# Editing a nanobody against a ribosomal subunit interface protein

The target is the ribosomal subunit interface protein from unclassified Oleiphilus.

Target sequence: MLYLNVNEKVLAYWERTIDLYYNIHLGSLVDDIESVNLFIDKQTSVQDTVYRCELDVIPANGQKISIALELENCGAAIEQIFAKARRSMLRRIRGINEPKTVAQTG

Starting nanobody, numbered sequentially: QVQLQESGGGLVQAGGSLRLSCAASGTSSSRYGMGWYRQAPGKQREWVAGIYGDGSTNYADFVKGRFTISRDNAKNTVFLQMNSLKPEDTAVYYCNRGADPRNRGGEPWGKGTQVTVSS

The predicted pose of the binder on its target:
Amino acid sequence: MLYLNVNEKVLAYWERTIDLYYNIHLGSLVDDIESVNLFIDKQTSVQDTVYRCELDVIPANGQKISIALELENCGAAIEQIFAKARRSMLRRIRGINEPKTVAQTG
Amino acid sequence: QVQLQESGGGLVQAGGSLRLSCAASGTSSSRYGMGWYRQAPGKQREWVAGIYGDGSTNYADFVKGRFTISRDNAKNTVFLQMNSLKPEDTAVYYCNRGADPRNRGGEPWGKGTQVTVSS
């Protein structure tokens, strides 16, 4: 299940996009995932505004996977964090099912 | 858009307890994390505690062990049980979407509920 720890203004604009990328990247892995928590914080500094995104993936079996990134473009940050989550989950699944003989990319 | 109403504040002596409530209206579900923030006069608003959609919780270091956040999803309500209150806990308390110090909260904010701890 996807849980959102995101302020209301970010959700108002990006929630549909969040769901889209969740389904694109993790939809085929839902049976291997217990939960996913997405955190987005808009950080404004003197020089710029960035979005710090963190994603905690709890596999059905195994330890939590935590991913973080910062980008000035929120849509790109959302896409990239789910893409990284997919690669990490595939590496975990392949390591469990086919240890030593499958190299994971990503 | 969610609308939030805080209640349960008041005047209490140091060492006392209060239980704050945050009623959420509009579309609300356990999918969304919720948190408590506070703001004392002349200070920046600061995160106090959060409850994530999966039911896990997190607390600021200054309140850990004294406060407990919980939620009742059937009532769309988040609670903050505040024990062993200190004068420095005096502030207006706000609930907001976003359960984590990395999410500093954002508009809209409710009116908040005043907590005053006398020595």
């Amino acid at each position: 299940m996807l849980y959102l720890n995101v302020n209301e203004k970010v959700l108002a604009y990006w929630e549909r996009t969040i769901d889209l990328y969740y389904n694109i990247h993790l939809g085929s892995l839902v049976d291997d995932i217990e939960s996913v928590n997405l955190f987005i914080d808009k950080q404004t500094s003197v020089q710029d505004t960035v979005y710090r995104c963190e994603l905690d993936v709890i596999p059905a079996n195994g330890q939590k996977i935590s991913i973080a990134l910062e980008l000035e473009n929120c849509g790109a940050a959302i896409e990239q964090i789910f893409a990284k989550a997919r690669r990490s989950m595939l590496r975990r699944i392949r390591g469990i099912n086919e240890p030593k003989t499958v190299a994971q990319t990503g | 858009q969610v609308q939030l109403q805080e209640s349960g504040g008041g005047l209490v002596q140091a060492g006392g307890s209060l239980r704050l409530s945050c009623a959420a209206s509009g579309t609300s579900s356990s999918r969304y994390g919720m948190g408590w923030y506070r703001q004392a006069p002349g200070k920046q608003r600061e995160w106090v505690a959060g409850i994530y959609g999966d039911g896990s919780t997190n607390y600021a270091d200054f309140v850990k062990g004294r406060f407990t956040i919980s939620r009742d999803n059937a009532k769309n309500t988040v609670f903050l049980q505040m024990n062993s209150l200190k004068p420095e806990d005096t502030a207006v308390y706000y609930c907001n979407r976003g359960a984590d110090p990395r999410n500093r909260g954002g508009e809209p904010w409710g009116k908040g509920t005043q907590v005053t701890v006398s020595s």

All structures and effects of edits described here come from a prediction model, not from measurement.

## R97H, D100V, G106L

How do these CDR3 edits affect the starting design?

Result: Computed binding falls sharply, and the variant cannot be placed reliably on the target. Originally, binder Arg97 forms a salt bridge with target Glu8, and binder Asp100 rests against target Phe39. Shorter, mostly neutral histidine probably cannot keep that bridge, though any of the edits could contribute.

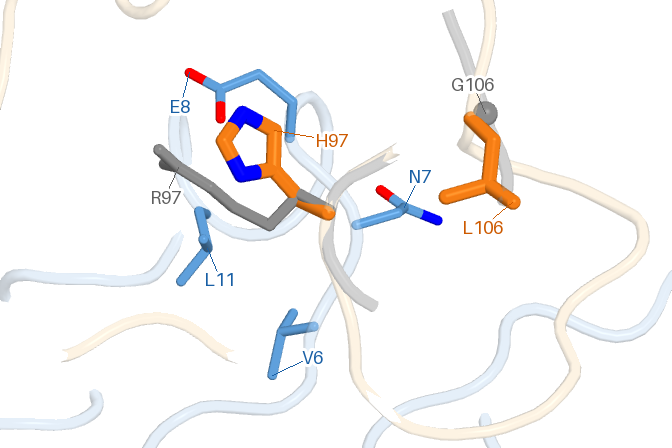
R97H and G106L overlaid on the earlier pose near target Asn7 and Glu8, with old side chains gray, new ones orange and target residues blue. In every panel, a dashed line is a polar contact in that particular model; some don't hold up in repeat predictions, and the text doesn't count them.

## D54L, R97F

What happens when two charged binder residues become hydrophobic?

Result: The variant scores far below the starting design, with no dependable pose. Phenylalanine cannot form the salt bridge to target Glu8, and leucine may fit differently where binder Asp54 meets target Tyr3.

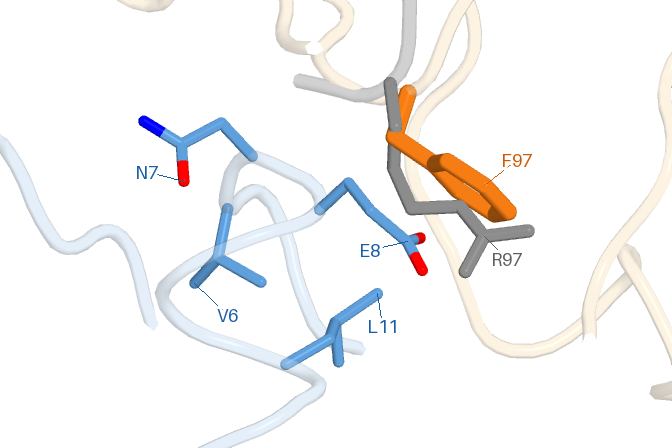
R97F beside target Val6, Asn7, Glu8 and Leu11.

## R31W, R104P, G105N

What follows from editing CDR1 and CDR3 together?

Result: Computed binding drops steeply, and the placement becomes uncertain. In the starting design, binder Arg31 pairs with target Glu15 and Asp19, and binder Arg104 with target Asp41. Removing the positive charge facing the two helix carboxylates is one plausible cause.

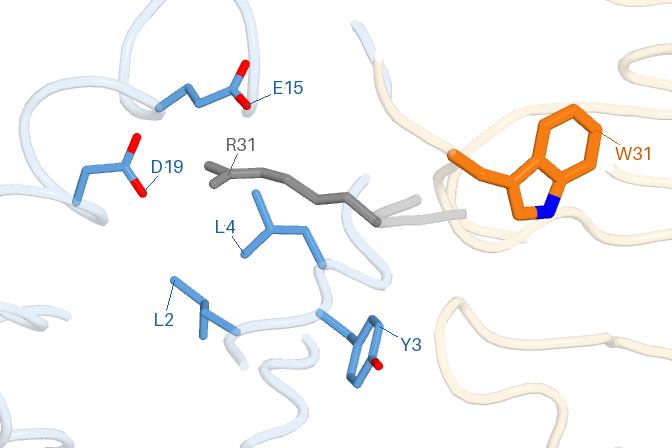
R31W overlaid on the earlier pose near target Leu4, Glu15 and Asp19.

## G53H, P108Y

How do aromatic rings fare at two positions with little target contact?

Result: This variant lands far below the starting design, without a trustworthy pose. Binder Gly53 only grazes target Tyr3 and Asn5, and binder Pro108 brushes target Glu8, so lost contacts explain little. Crowding or altered loop shape may be responsible.

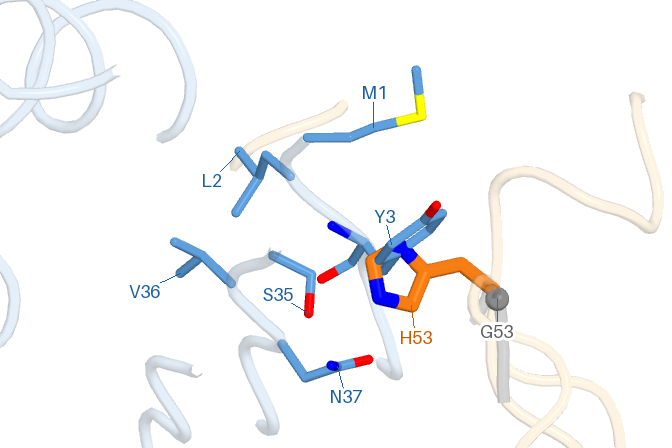
G53H overlaid on the earlier pose near target Tyr3 and Asn37.

## Y32T, G53Y, G98P

What does an edit in each CDR do?

Result: Computed binding goes far down, and no reliable complex emerges. Binder Tyr32 normally lies against target Leu4 and Leu11 and hydrogen-bonds to target Glu15. Threonine is probably too short to do both, and replacing the glycines may strain their loops.

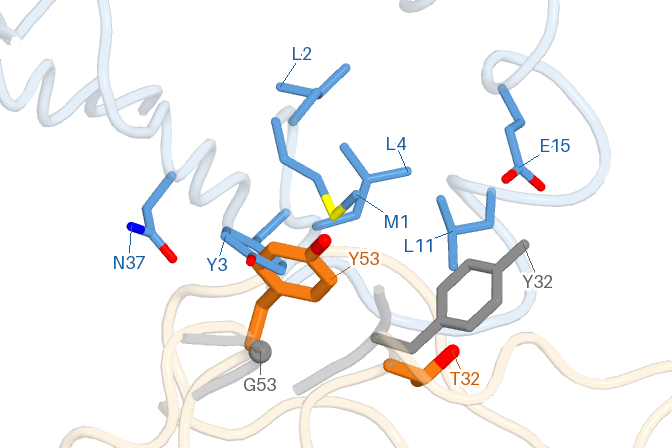
Y32T and G53Y overlaid on the earlier pose near target Tyr3, Leu4, Leu11 and Glu15.

## R31K, R102S, R104G

How does the binder respond to exchanging three arginines?

Result: It scores far lower, and its position is unresolved. Lysine keeps the charge facing target Glu15 and Asp19 but lacks arginine's broad hydrogen-bonding tip. The other edits remove the salt-bridge partners of target Glu54 and Asp41, so the cause cannot be singled out.

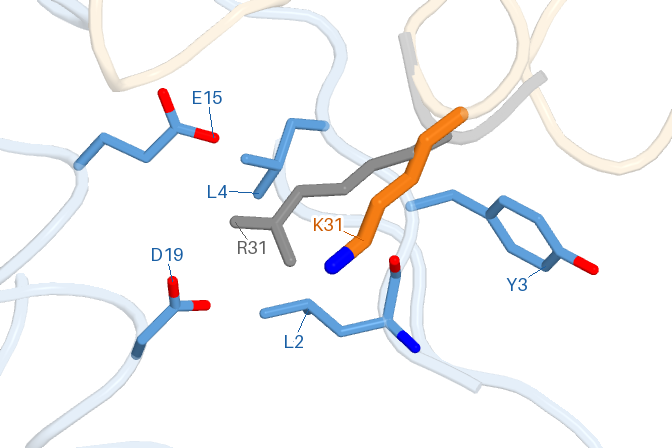
R31K overlaid on the earlier pose near target Glu15 and Asp19.

## Y32D, D54Y

What if a binder tyrosine and aspartate trade places?

Result: Computed binding goes down heavily, leaving no credible pose. Binder Asp32 would bring negative charge beside target Glu15 and withdraw the ring covering target Leu4 and Leu11, both probably unfavorable. Binder Tyr54 might also crowd target Tyr3.

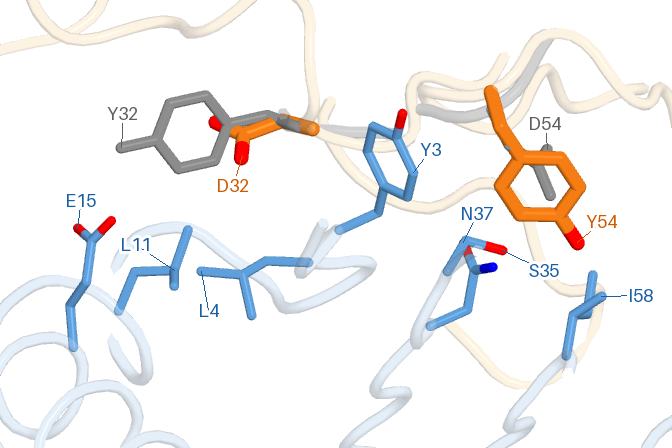
Y32D and D54Y overlaid on the earlier pose near target Tyr3, Leu4, Leu11 and Glu15.

## S30A, G33A, Y52R

What do two CDR1 alanines and a CDR2 arginine do?

Result: Computed binding goes up, and this variant becomes the current lead. Binder Ala33 keeps the backbone hydrogen bond to target Leu4 and adds packing against target Asn5. Where tyrosine lay on target Phe39, binder Arg52 meets target Asn37 and forms a salt bridge with target Asp56. Binder Ala30, like the serine, only skims target Tyr3.

The new contacts may outweigh the costs: binder Arg102 now has a like charge nearby, binder Asn103 loses its hydrogen bond to target Asn5, and binder Arg104 loses its bridge to target Asp41. No edit can be credited alone.

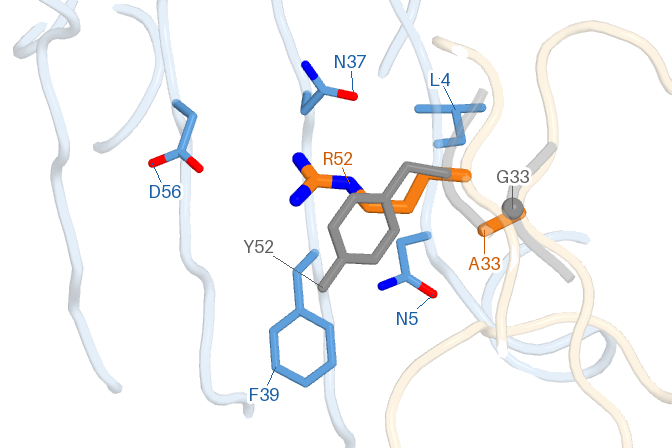
Y52R and G33A with target Leu4, Asn5, Asn37, Phe39 and Asp56.

## R104G, P108Q

How does the current lead respond to these CDR3 edits?

Result: The variant scores above it and takes over, carrying the earlier three edits forward. Neither replaced residue has a steady target contact by now, nor does binder Gln108, and binder Gly104 merely brushes target Asp41. The benefit may be indirect: binder Arg52 settles against target Asn5 and Phe39, while binder Arg102 gains a salt bridge to target Asp56 and no longer sits close to the other arginine.

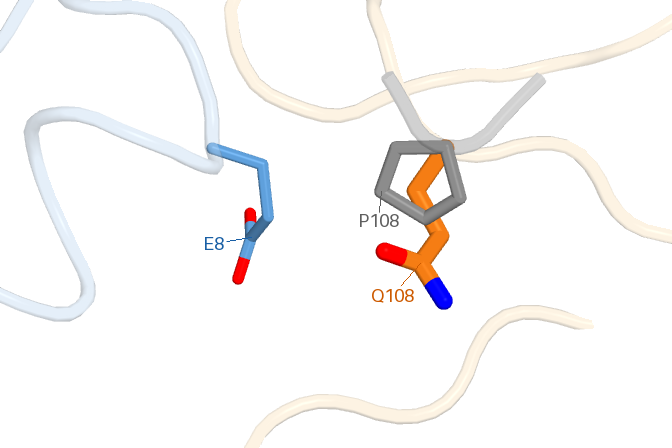
P108Q near target Glu8.

## A33G, R52Y, D100F

What comes of restoring two starting residues while adding a phenylalanine?

Result: Computed binding declines steeply. Binder Gly33 loses the packing on target Asn5, although both new rings touch target Asn5 and Phe39. Binder Arg102 gives up target Phe39 and Asp56, and binder Asp54 loses a hydrogen bond to target Asn37. Aromatic contact apparently does not replace this network.

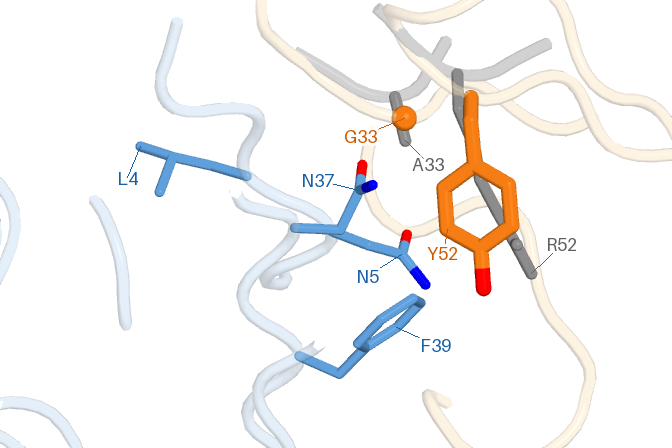
R52Y and A33G with target Leu4, Asn5, Asn37 and Phe39.

## Y32L, R52K, N103A

How do smaller side chains perform at three contact positions?

Result: The variant scores far below the current lead. Binder Leu32 still covers target Leu4 and Leu11 but loses target Glu15, and binder Lys52 hardly reaches the target. Binder Ala103 touches target Phe39, whereas the current lead's asparagine hydrogen-bonds to the backbone of target Asn5. With the bridge from binder Arg102 to target Asp56 also gone, lost polar contacts are a likely explanation.

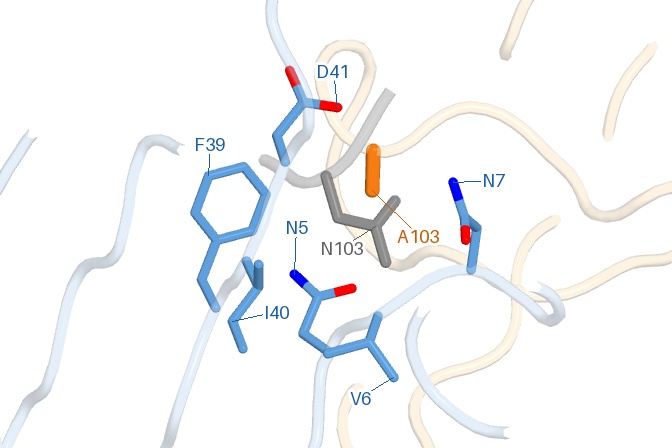
N103A with target Asn5 and Phe39.

## S28D, Q108P

What happens when CDR1 gains an aspartate and proline returns to CDR3?

Result: Computed binding is essentially unchanged, and the current lead stays. Binder position 28 makes no lasting contact either way, and binder Pro108 only grazes target Glu8. New backbone hydrogen bonds from binder Arg97 and Ala99 may offset packing lost by binder Arg31 and Arg52. This suggests, without proving, that P108Q mattered less than R104G earlier.

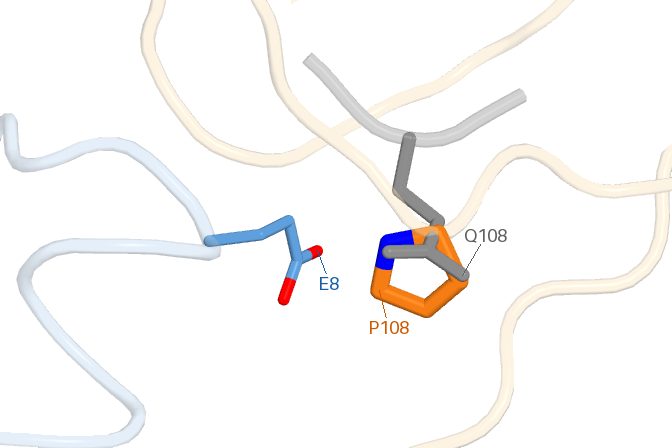
Q108P near target Glu8.

## Y32N, G53L, N103R

Where does this combination stand against the current lead?

Result: It scores far below, with no convincing placement. Binder Asn32 lacks the ring that covers target Leu4 and Leu11, and binder Arg103 may be too long to bond with the backbone of target Asn5. Binder Leu53 also adds bulk near target Tyr3.

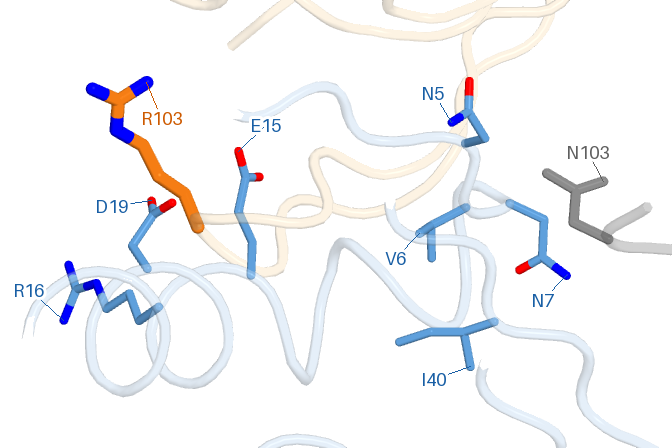
N103R overlaid on the earlier pose near target Asn5, Val6 and Asn7.

## R52K, G53S

What is the effect of two chemically modest CDR2 edits?

Result: Computed binding plunges, and the pose is uncertain. Lysine lacks the flat guanidinium group of binder Arg52, which may matter for lying against target Asn5 and Phe39. Alternatively, binder position 53 may need glycine's small size or backbone freedom.

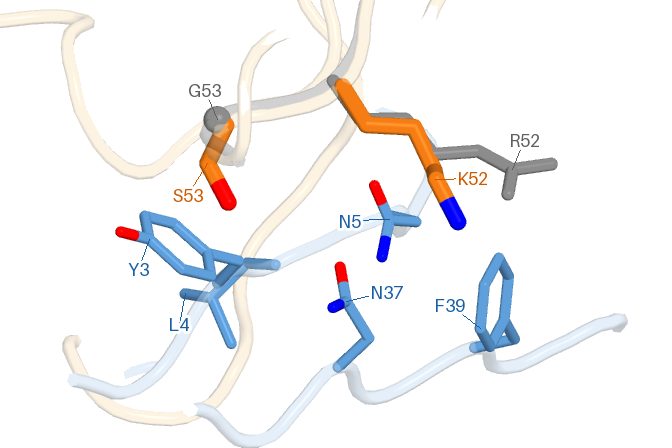
R52K and G53S overlaid on the earlier pose near target Tyr3, Asn5 and Phe39.

## R31F, A33Y, G104D

How do two CDR1 aromatics and a CDR3 aspartate fare?

Result: Together they score far below the current lead and yield no settled pose. Binder Phe31 cannot form salt bridges with target Glu15 and Asp19. Binder Tyr33 may obstruct backbone pairing with target Leu4, and binder Asp104 may repel target Asp41.

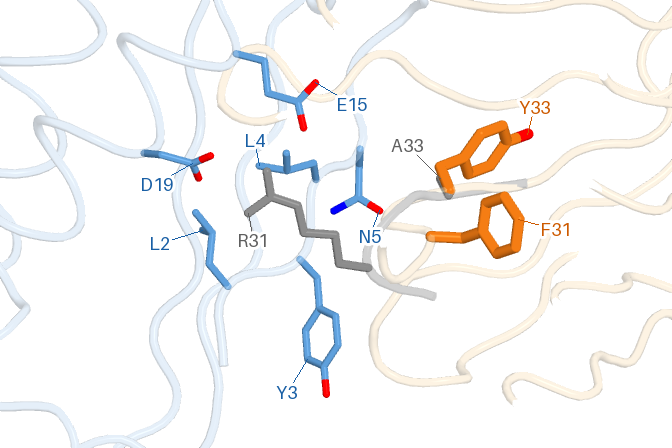
R31F and A33Y overlaid on the earlier pose near target Leu4, Asn5, Glu15 and Asp19.

## A33I, N103D, G104H

What does a branched CDR1 side chain do alongside two CDR3 edits?

Result: Computed binding goes far down, and the binder shifts. Binder Ile33 retains alanine's contacts, but binder Asp103, whose side chain lacks a hydrogen-bond donor, loses target Asn5. Binder Arg102 leaves target Phe39, Glu54 and Asp56 for target Asp41, apparently a poor exchange.

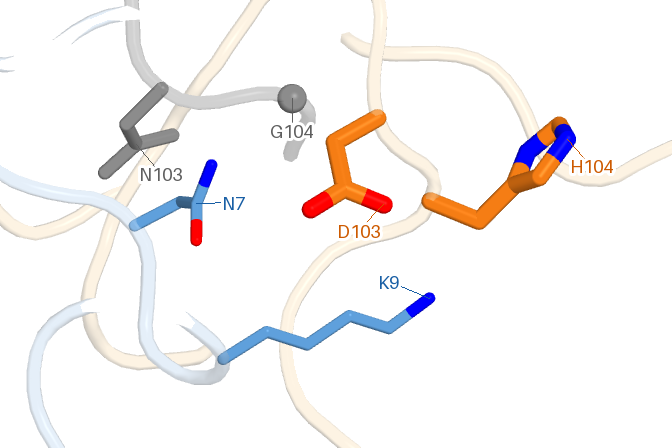
N103D and G104H near target Asn7 and Lys9, with the old binder overlaid on the new pose.

## D54M, N103Q, G105T

What follows from enlarging three binder residues?

Result: The variant scores far below the current lead and sits differently, with no edited residue in steady contact. Binder Asp54's hold on target Tyr3 and Asn37 disappears, as does binder Asn103's bond to target Asn5. Glutamine keeps the amide, so its length may matter, though the other edits could equally cause the shift.

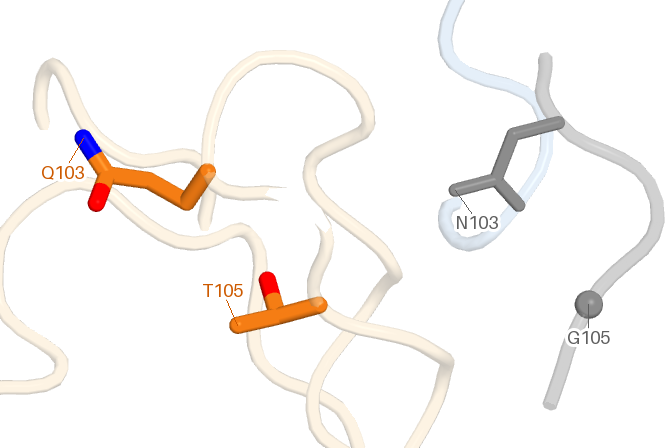
N103Q and G105T, with the old binder overlaid on the new pose and no target residue near enough to draw.

## G53P, D54R, N103A

What do a proline, a charge reversal and an alanine do together?

Result: They send computed binding sharply down, with no reliable pose. Binder Pro53 restricts the backbone, which may misplace CDR2. The other edits replace side chains that hydrogen-bond to target Asn37 and Asn5.

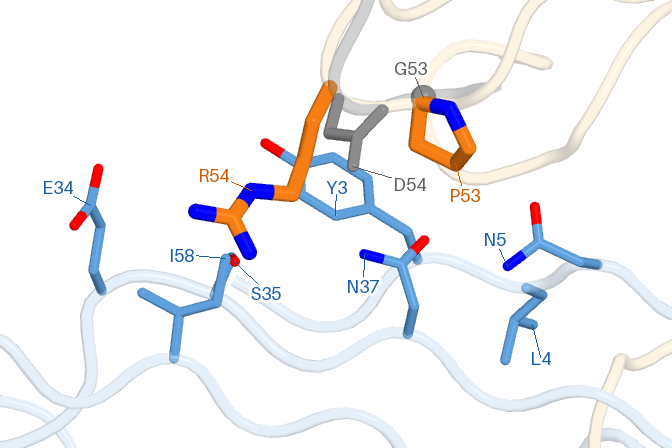
D54R and G53P overlaid on the earlier pose near target Tyr3, Asn5 and Asn37.

## G98T, E107D

What if CDR3 gains a threonine and its glutamate is shortened?

Result: The variant ends up far below the current lead. Binder Asp107 still touches target Lys9 but loses glutamate's hydrogen bond to target Asn7, perhaps through shorter reach. Binder Thr98 makes no steady contact. Binder Arg102 loses target Phe39 and Asp56, and binder Asn103 its bond to target Asn5, suggesting a wider disturbance of the loop.

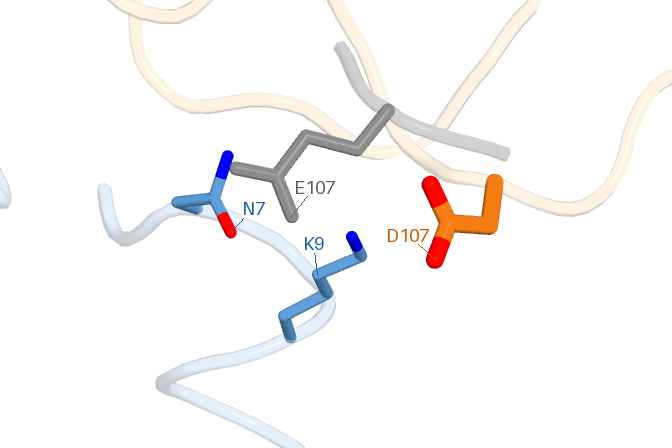
E107D with target Asn7 and Lys9.

## The design with S30A, G33A, Y52R, R104G and P108Q

This is the best design overall. It scores far above the start, and its interface is predicted with confidence.

Final sequence: QVQLQESGGGLVQAGGSLRLSCAASGTSSARYAMGWYRQAPGKQREWVAGIRGDGSTNYADFVKGRFTISRDNAKNTVFLQMNSLKPEDTAVYYCNRGADPRNGGGEQWGKGTQVTVSS

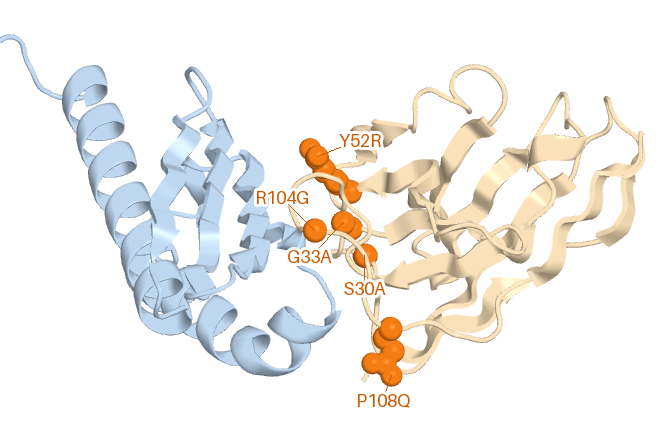
The whole final complex, with the target pale blue, the binder pale orange and side chains that differ from the start as orange spheres.

## What this target wants from a binder

Every variant combines edits, so preferences at single positions are inferences.

In CDR1, the predictions favor backbone pairing of binder positions 31 and 33 with target Leu4. Binder Arg31 answers target Glu15 and Asp19, binder Tyr32 covers target Leu4 and Leu11 while bonding to Glu15, and binder Ala33 fits against target Asn5.

Around target Phe39, they favor binder Arg52, Asp100 and Arg102, the last also bridging to target Glu54 and Asp56. Polar side chains of suitable reach complete the interface: binder Asp54, Arg97, Asn103 and Glu107 meet target Asn37, Glu8, the Asn5 backbone and Asn7, respectively.

The predictions also favor keeping binder glycines 53, 98, 104 and 105. They argue against swapping charged contacts for hydrophobic bulk, placing acids beside the target's acids, or assuming that a similar side chain will preserve a contact.